The target is subunit IIB of a PTS fructose transporter from Psychromonas sp., or possibly one domain of that protein. The binder is a 122-residue nanobody, with residues numbered sequentially along each chain.

Target sequence: MSYKYLVYNLKDETKDHKMKKILAVTACTAGVAHTYMAAKILEKKAKERGLEIKVEKQGANGIDGRITQQDVEEASGIIFATDVGVTEMERFEGLVSVQGKVKDGIK

Starting nanobody: QVQLQESGGGLVQAGGSLRLSCAASGTLSRLNVMGWYRQAPGKERELVASIFSGGSTSYADSVKGRFTISRDNAKNTVYLQMNSLKPEDTAVYYCAVLQIPFSGGLTMDDYWGQGTQVTVSS

Structure prediction before any mutation:
């Protein structure tokens, strides 16, 4: 039902930004480009559904978009879109979490 | 893969109460959002209330203080307790579930019920 999506869109539906925040961490063995591509996909999908999202990208050159303690306190859950271990994983203890597969099909 | 079964709609006088229920069948991701939307004749569908699998809730301003969303994760069921109903609450109410990602990649899939009519007479 395509019209339900349009009404669900955050820009058209929220009067004061009521949608809750979710978090994500991306880290891919396929390299930096895939890590940022996964982040962009998650941001696009969340935006389409009126969800606020903050994505931390982890790679050989460090962390881009680091999730803060305040972000964790405000979040309703976290997505791990990772093929490798997550740096400083203990920050996310207690959050409802889900593993999103980072597949060759993210193209 | 997720089917939604709504119940609890009907006709009620202004000031009255109704409780909507929606049971989801199939497998839900650990991180999901269940919610209620409504559409009155000639109007666009609007979000009424939503609840994350972890319990966080959101409400439209027009229903705050009157409606309460809750969920029973063991039954995969979401409820909307509607109190102090007004004629302007008259609409078809739809249950929806957003899966935040499920197996098969970075997709976010949503599923919708058929809707249940709520009519509030003055």
């Amino acid at each position: 039902m395509s019209y339900k999506y349009l009404v669900y869109n955050l820009k058209d539906e929220t009067k004061d930004h009521k949608m809750k925040k979710i978090l994500a961490v991306t880290a891919c063995t396929a390299g930096v480009a895939h890590t940022y591509m996964a982040a962009k996909i998650l941001e696009k999908k969340a935006k389409e559904r009126g969800l606020e999202i903050k994505v931390e990208k982890q790679g050989a050159n460090g962390i881009d978009g680091r999730i803060t303690q305040q972000d964790v306190e405000e979040a309703s859950g976290i997505i791990f879109a990772t093929d490798v271990g997550v740096t400083e994983m203990e920050r996310f203890e207690g959050l409802v979490s889900v593993q999103g597969k980072v597949k060759d099909g993210i193209k | 893969q997720v089917q939604l079964q709504e119940s609890g709609g009907g006709l009620v006088q202004a000031g009255g109460s109704l409780r909507l229920s929606c049971a989801a069948s199939g497998t839900l991701s650990r991180l999901n959002v269940m919610g209620w939307y409504r559409q009155a004749p000639g109007k666009e569908r609007e979000l009424v209330a939503s609840i994350f699998s972890g319990g966080s809730t959101s409400y439209a301003d027009s229903v705050k203080g009157r409606f309460t969303i809750s969920r029973d994760n063991a039954k995969n069921t979401v409820y909307l307790q509607m109190n102090s109903l007004k004629p302007e609450d008259t609409a078809v109410y739809y249950c929806a579930v957003l899966q935040i990602p499920f197996s098969g990649g970075l997709t976010m899939d949503d599923y919708w019920g058929q809707g249940t009519q709520v009519t509030v007479s003055s």

The site combines strand residues such as I22 and I79, a helix bearing L42, K45, A46 and R49, and loop residues including K20, S76 and V96. At the start, the nanobody's CDR1 lies by target V96 and S97, CDR2 meets K20 and S76, and CDR3 reaches I79 and the helix. All structures and binding effects here are computed, not measured. Each candidate is built on and compared with the baseline, the best design up to that point.

The first candidate carries G104F and G105D in CDR3, and modeling suggests that it loses much of its affinity. In the baseline, binder G104 only grazes target K103, and binder G105 has no lasting partner. The candidate cannot be placed reliably, so its contacts are unknown. Glycine permits backbone angles that other residues resist, and the loop may need that freedom at one or both positions.

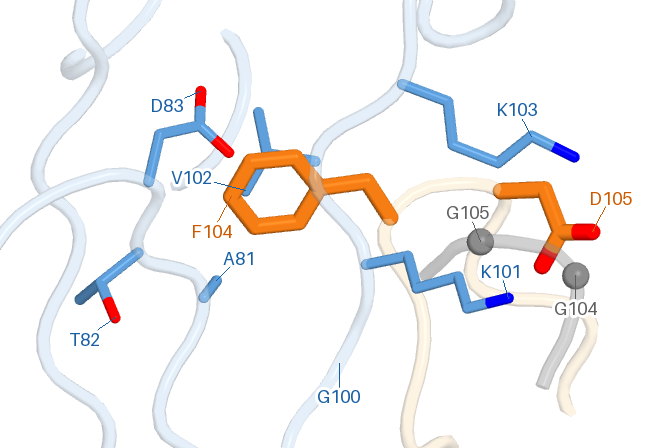
G104F and G105D laid onto the baseline pose near target D83, K101 and K103, with old side chains in gray, new ones in orange and target residues in blue. These views use one predicted model apiece and draw its polar contacts as dashes; some don't hold up in repeat predictions, and the text doesn't count them.

In comparison to the baseline, the candidate carrying G105Y and D110V shows a large predicted loss of affinity. Again no dependable pose emerges. Valine cannot keep the salt bridge from binder D110 to target R49, and tyrosine puts a bulky ring where glycine had no side chain. Either could be responsible, although both candidates so far replace binder G105.

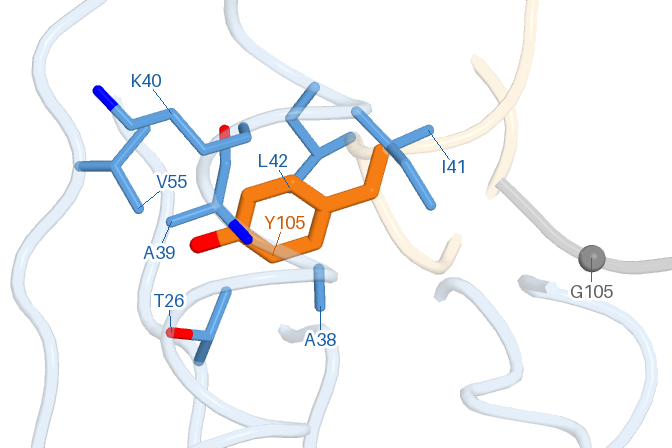
G105Y laid onto the baseline pose near target A38, I41 and L42.

The predicted outcome of R30N in CDR1 with Y59L in CDR2 is a gain in binding. Asparagine keeps the hydrogen bond that arginine made to the backbone of target S97, so a short, neutral side chain appears sufficient here. Neither residue at position 59 engages the target consistently. Elsewhere, binder S56 and the T57 backbone gain hydrogen bonds to target K20, while binder L106 trades target A38 and I41 for A81. This candidate becomes the baseline.

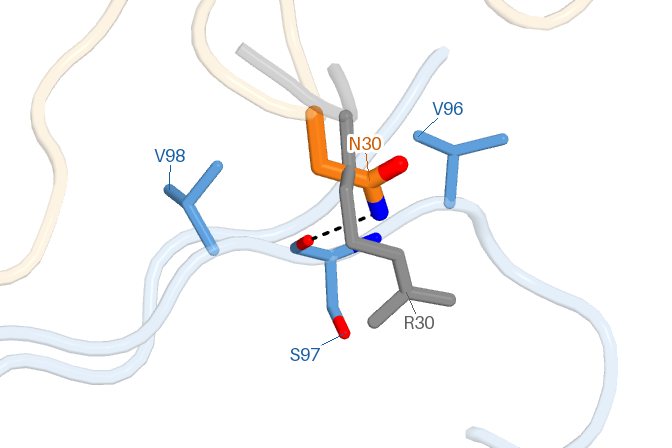
R30N beside target V96, S97 and V98.

With L59Y and I100F, the binder is predicted to grip the target about the same. Position 59 still has no regular partner. In CDR3, I100 rests against target I79, and the larger phenylalanine also reaches I22 and L51. This hydrophobic patch seems to accommodate a ring, but the added contact brings no net benefit, and the baseline stands.

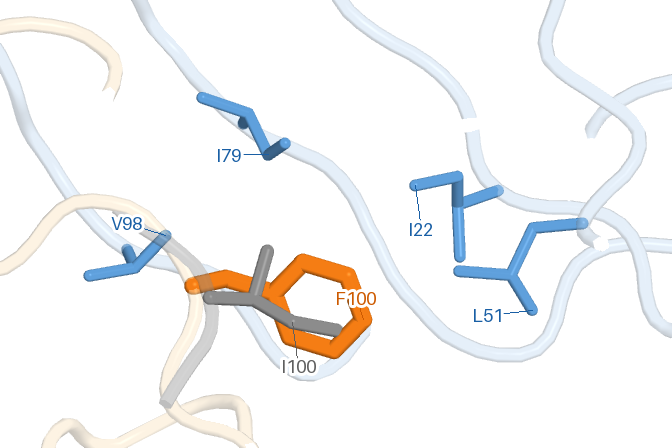
I100F among target I22, L51, I79 and V98.

Modeling suggests that, upon L59Y and the CDR3 change L106F, the binder retains its affinity. Leucine 106 contacts target L42, A81 and G105, and its backbone bonds to K45. Phenylalanine keeps the packing and adds A38 and I41, but the K45 bond disappears, as does the one from binder S56 to target K20. Gains and losses may cancel, and neither change is kept.

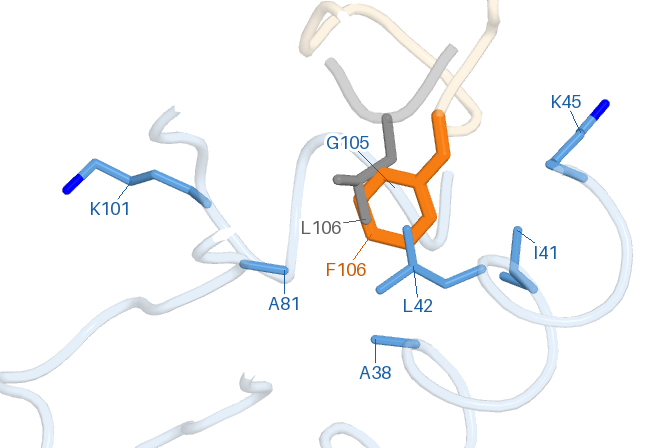
L106F near target A38, I41, L42, K45 and A81.

Relative to the baseline, the candidate carrying P101R in CDR3 shows a predicted gain in affinity. Proline lay against target I79, whereas arginine finds no consistent partner. Its neighbor, binder F102, now settles against target I79, A81 and Q99, while binder L106 leaves target A81 and G105. The benefit therefore seems indirect: removing proline's backbone constraint may let the loop bring an aromatic ring onto the strands. P101R is carried forward.

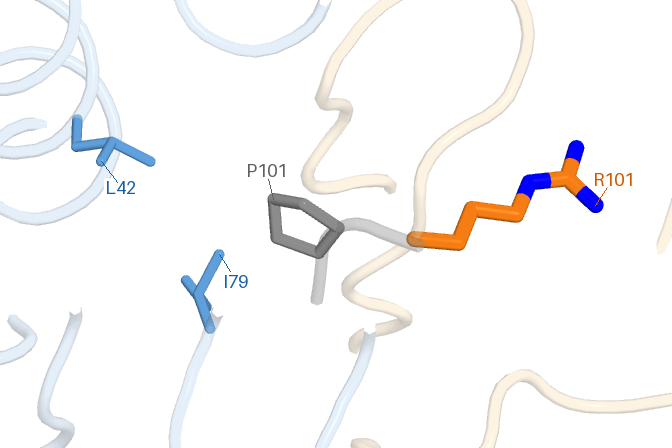
P101R with target L42 and I79.

The computed outcome of L59Y alone is no real change in binding. Neither leucine nor tyrosine maintains contact with the target, and the baseline keeps leucine. Since this reversal costs nothing evident, R30N is the likelier source of the earlier paired gain, though it is never tested by itself.

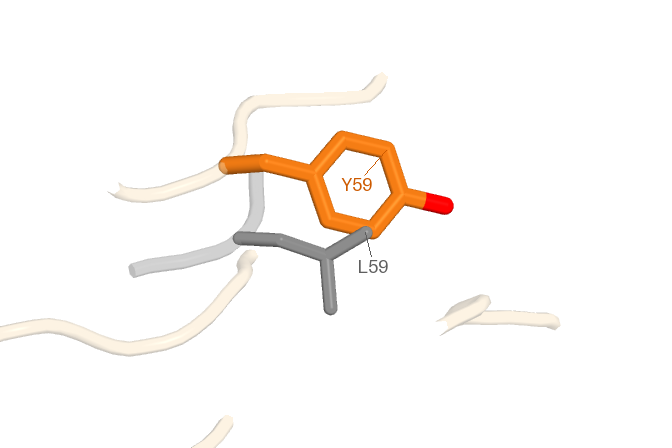
L59Y, with no target residue close enough to be drawn.

With S29A in CDR1 and L106F, the binder is expected to grip the target less well. Position 29 makes no persistent contact either way. Phenylalanine 106 keeps leucine's contacts with target L42, I79 and K45 and adds A46, but loses a backbone-to-backbone hydrogen bond with D104. Binder I100 also leaves target I79, and binder M108 stops packing against K45. The ring may crowd the rearranged loop, but L106F was tolerated in an earlier setting, and an effect of S29A cannot be excluded.

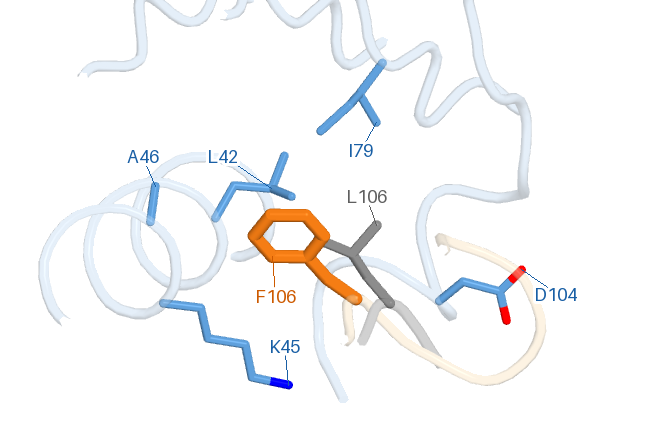
L106F beside target L42, K45, A46, I79 and D104.

Modeling suggests that, upon L98Y and I100V in CDR3, the binder loses a great deal of affinity. In this baseline L98 leans on target L6, whereas tyrosine only brushes K11 and M19. Valine preserves isoleucine's contact with target I79. The pose shifts, and binder Y37 loses its hold on target Y5 and L6. A large polar ring may fit poorly at position 98, though the two changes are not separated.

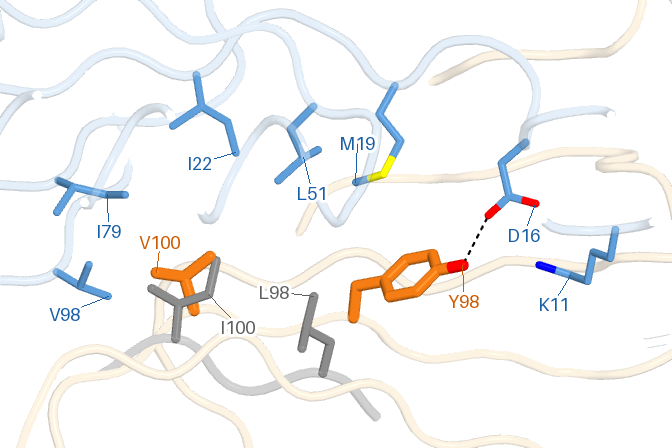
L98Y and I100V with target K11, M19, L51 and I79.

Compared with the baseline, the candidate carrying S58T in CDR2 shows essentially unchanged predicted affinity. Serine skims target K20, while threonine, with its extra methyl group, rests against Y8. Meanwhile binder L31 loses contact with target V96. The exchange looks even, and serine stays.

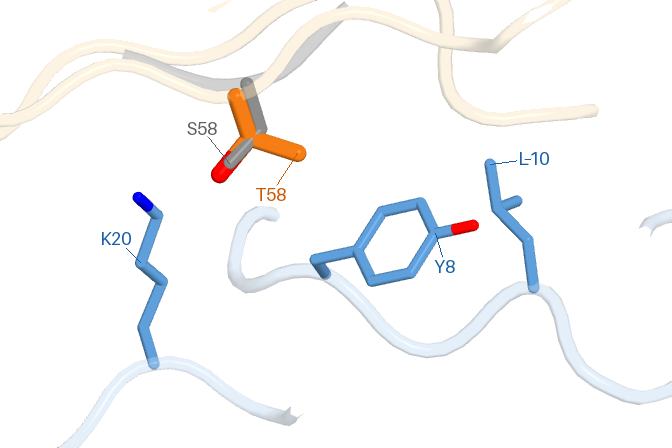
S58T near target Y8, L10 and K20.

The predicted outcome of S53E in CDR2 with L98G is a large loss of binding. In the baseline, S53 lightly touches target V96 and L98 meets target L6, but the candidate has no trustworthy pose to compare. Glutamate would bring charge near a nonpolar residue, and glycine removes a hydrophobic side chain while loosening the backbone. Either might unsettle the interface.

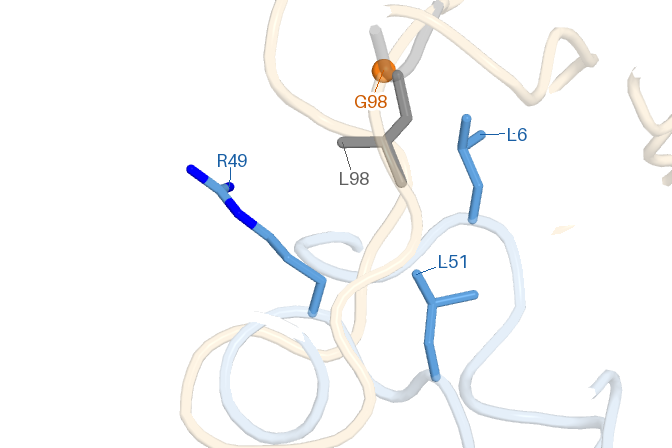
L98G laid onto the baseline pose near target L6, R49 and L51.

With F52T in CDR2 and L106Y, the binder is predicted to grip the target far worse. Baseline F52 lies against target V7, K20 and S76, while L106 sits on L42 and I79 and makes backbone bonds to K45 and D104. The candidate's placement is too uncertain to read. Threonine offers much less surface than phenylalanine, and tyrosine brings a hydroxyl toward nonpolar residues, so two anchors may be weakened together.

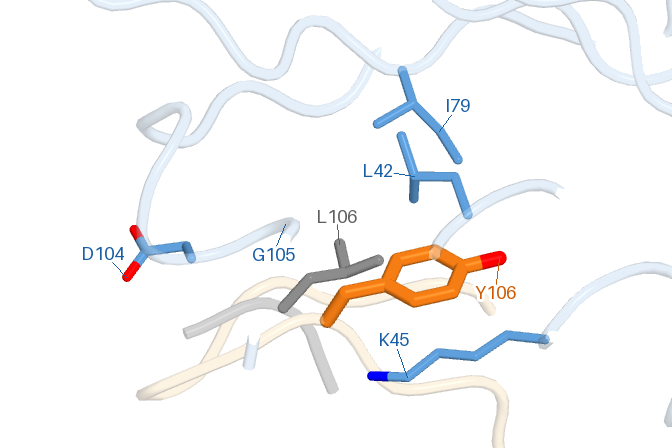
L106Y with target L42, K45, I79 and D104.

Modeling suggests that, upon G35D in CDR1 and D110Q in CDR3, the binder gains affinity. Glycine 35 hardly reached target L6, but aspartate forms a salt bridge with K20. Glutamine 110 gives up the salt bridge to target R49 and stays only in glancing contact. The pose shifts: binder S50 meets target K20, L98 meets L51, and Y37 releases Y5 and L6. Pairing with the lysine plausibly helps, although neither change is isolated. The result also shows that the R49 salt bridge and the Y37 contacts are dispensable in this setting. Both changes enter the baseline.

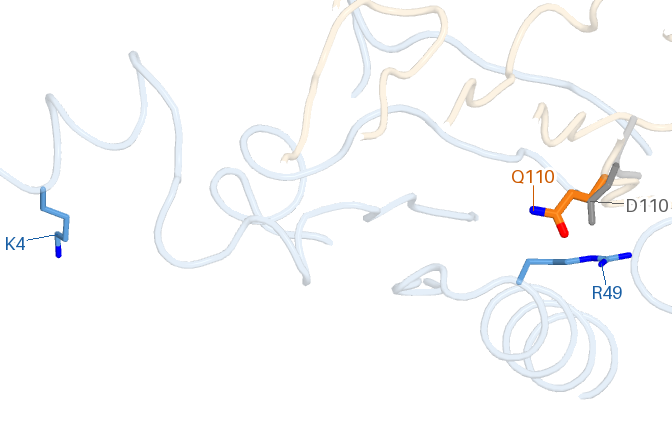
D110Q near target K4 and R49.

Against this new baseline, the candidate carrying L59F shows no appreciable change in predicted affinity. Both side chains merely graze target D16, and a new hydrogen bond from binder K64 to the D16 backbone brings no evident advantage. Position 59 again behaves as peripheral, and leucine remains.

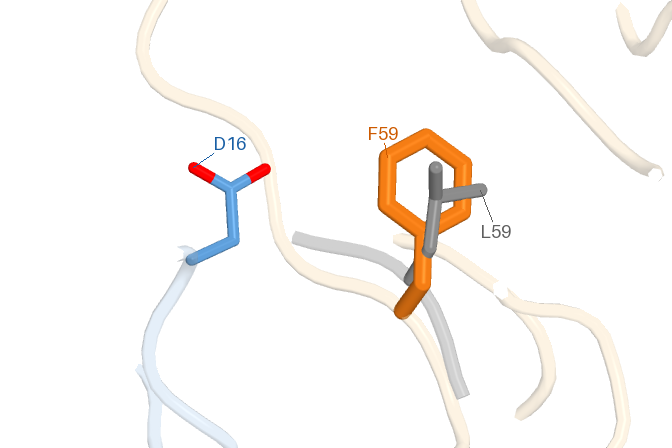
L59F beside target D16.

The computed outcome of M108K in CDR3 is a large loss of binding. Methionine lies along target K45, A46 and R49, with its backbone hydrogen-bonded to R49. With lysine, no reliable pose is found. The two side chains are similar in length, so charge is the likely problem. Methionine can nestle against the nonpolar stems of the target's lysine and arginine, whose positive tips would repel another lysine.

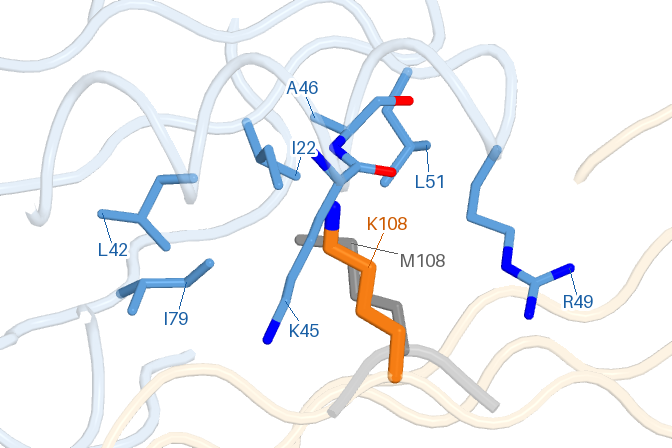
M108K laid onto the baseline pose near target K45, A46 and R49.

With G54L in CDR2, the binder is expected to grip the target worse. Leucine makes firm contact with target V96, which glycine only approached, but binder N30 loses its hydrogen bond to the S97 backbone. The added bulk may displace CDR1 or strain the CDR2 turn, costing more than the new packing returns. Glycine is kept.

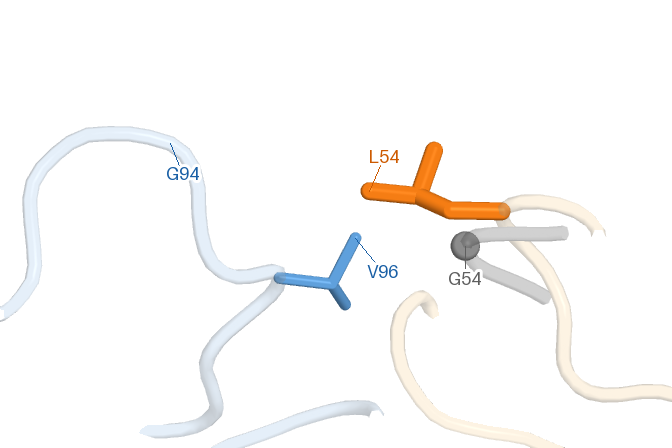
G54L near target G94 and V96.

Modeling suggests that, upon L98D and I100M, the binder loses much of its affinity. Leucine 98 rests against target R49 and L51; aspartate forms a salt bridge with R49 but gives up that packing. Methionine 100 only skims target L51, I79 and V98, where isoleucine sat firmly on I79. A new salt bridge, even with an added contact between binder D61 and target H17, apparently cannot replace the hydrophobic fit at these two positions.

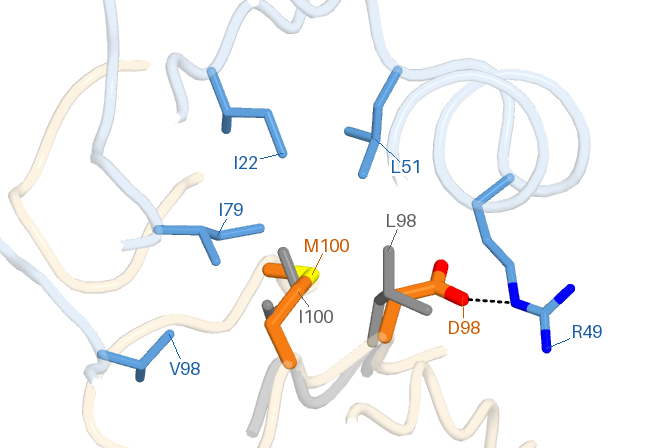
L98D and I100M among target I22, R49, L51, I79 and V98.

The best design overall is therefore the baseline carrying R30N, G35D, Y59L, P101R and D110Q. It is predicted to bind far better than the starting nanobody, and its interface is modeled with confidence.

Final nanobody: QVQLQESGGGLVQAGGSLRLSCAASGTLSNLNVMDWYRQAPGKERELVASIFSGGSTSLADSVKGRFTISRDNAKNTVYLQMNSLKPEDTAVYYCAVLQIRFSGGLTMDQYWGQGTQVTVSS

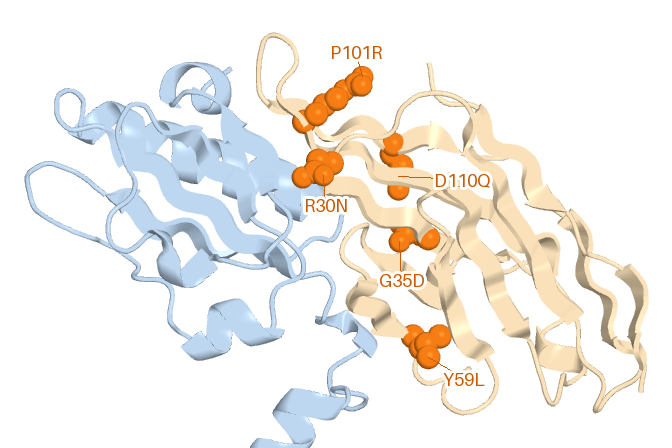
The whole final complex, with the target in pale blue, the binder in pale orange and side chains that differ from the start as orange spheres.

For this target, the predictions favor a hydrophobic CDR3 spanning the strands and the helix. Binder L98 covers target R49 and L51, I100 sits on I79, and F102 spreads across I79, A81 and V98 to G100, apparently helped by replacing proline 101. Binder L106 meets target L42 and I79 while bonding through its backbone to K45 and D104, and M108 supplies an uncharged side chain along K45, A46 and R49. Around this core, the favored design has an acid at binder position 35 for target K20, an aromatic F52 against K20, I22 and S76, and nonpolar L31 by V96 and V98. Small polar residues provide hydrogen bonds, from binder N30 to the target S97 backbone and from binder S56 to target S76.

The predictions argue against positive charge at binder position 108 and bulk at 54. They also discourage replacing L98, F52 or the glycines at 104 and 105, though that evidence comes only from paired changes. Larger rings at 100 and 106 offer no predicted advantage, and the substitutions tried at 58 and 59 matter little. An added contact is best judged together with whatever it displaces elsewhere in the interface.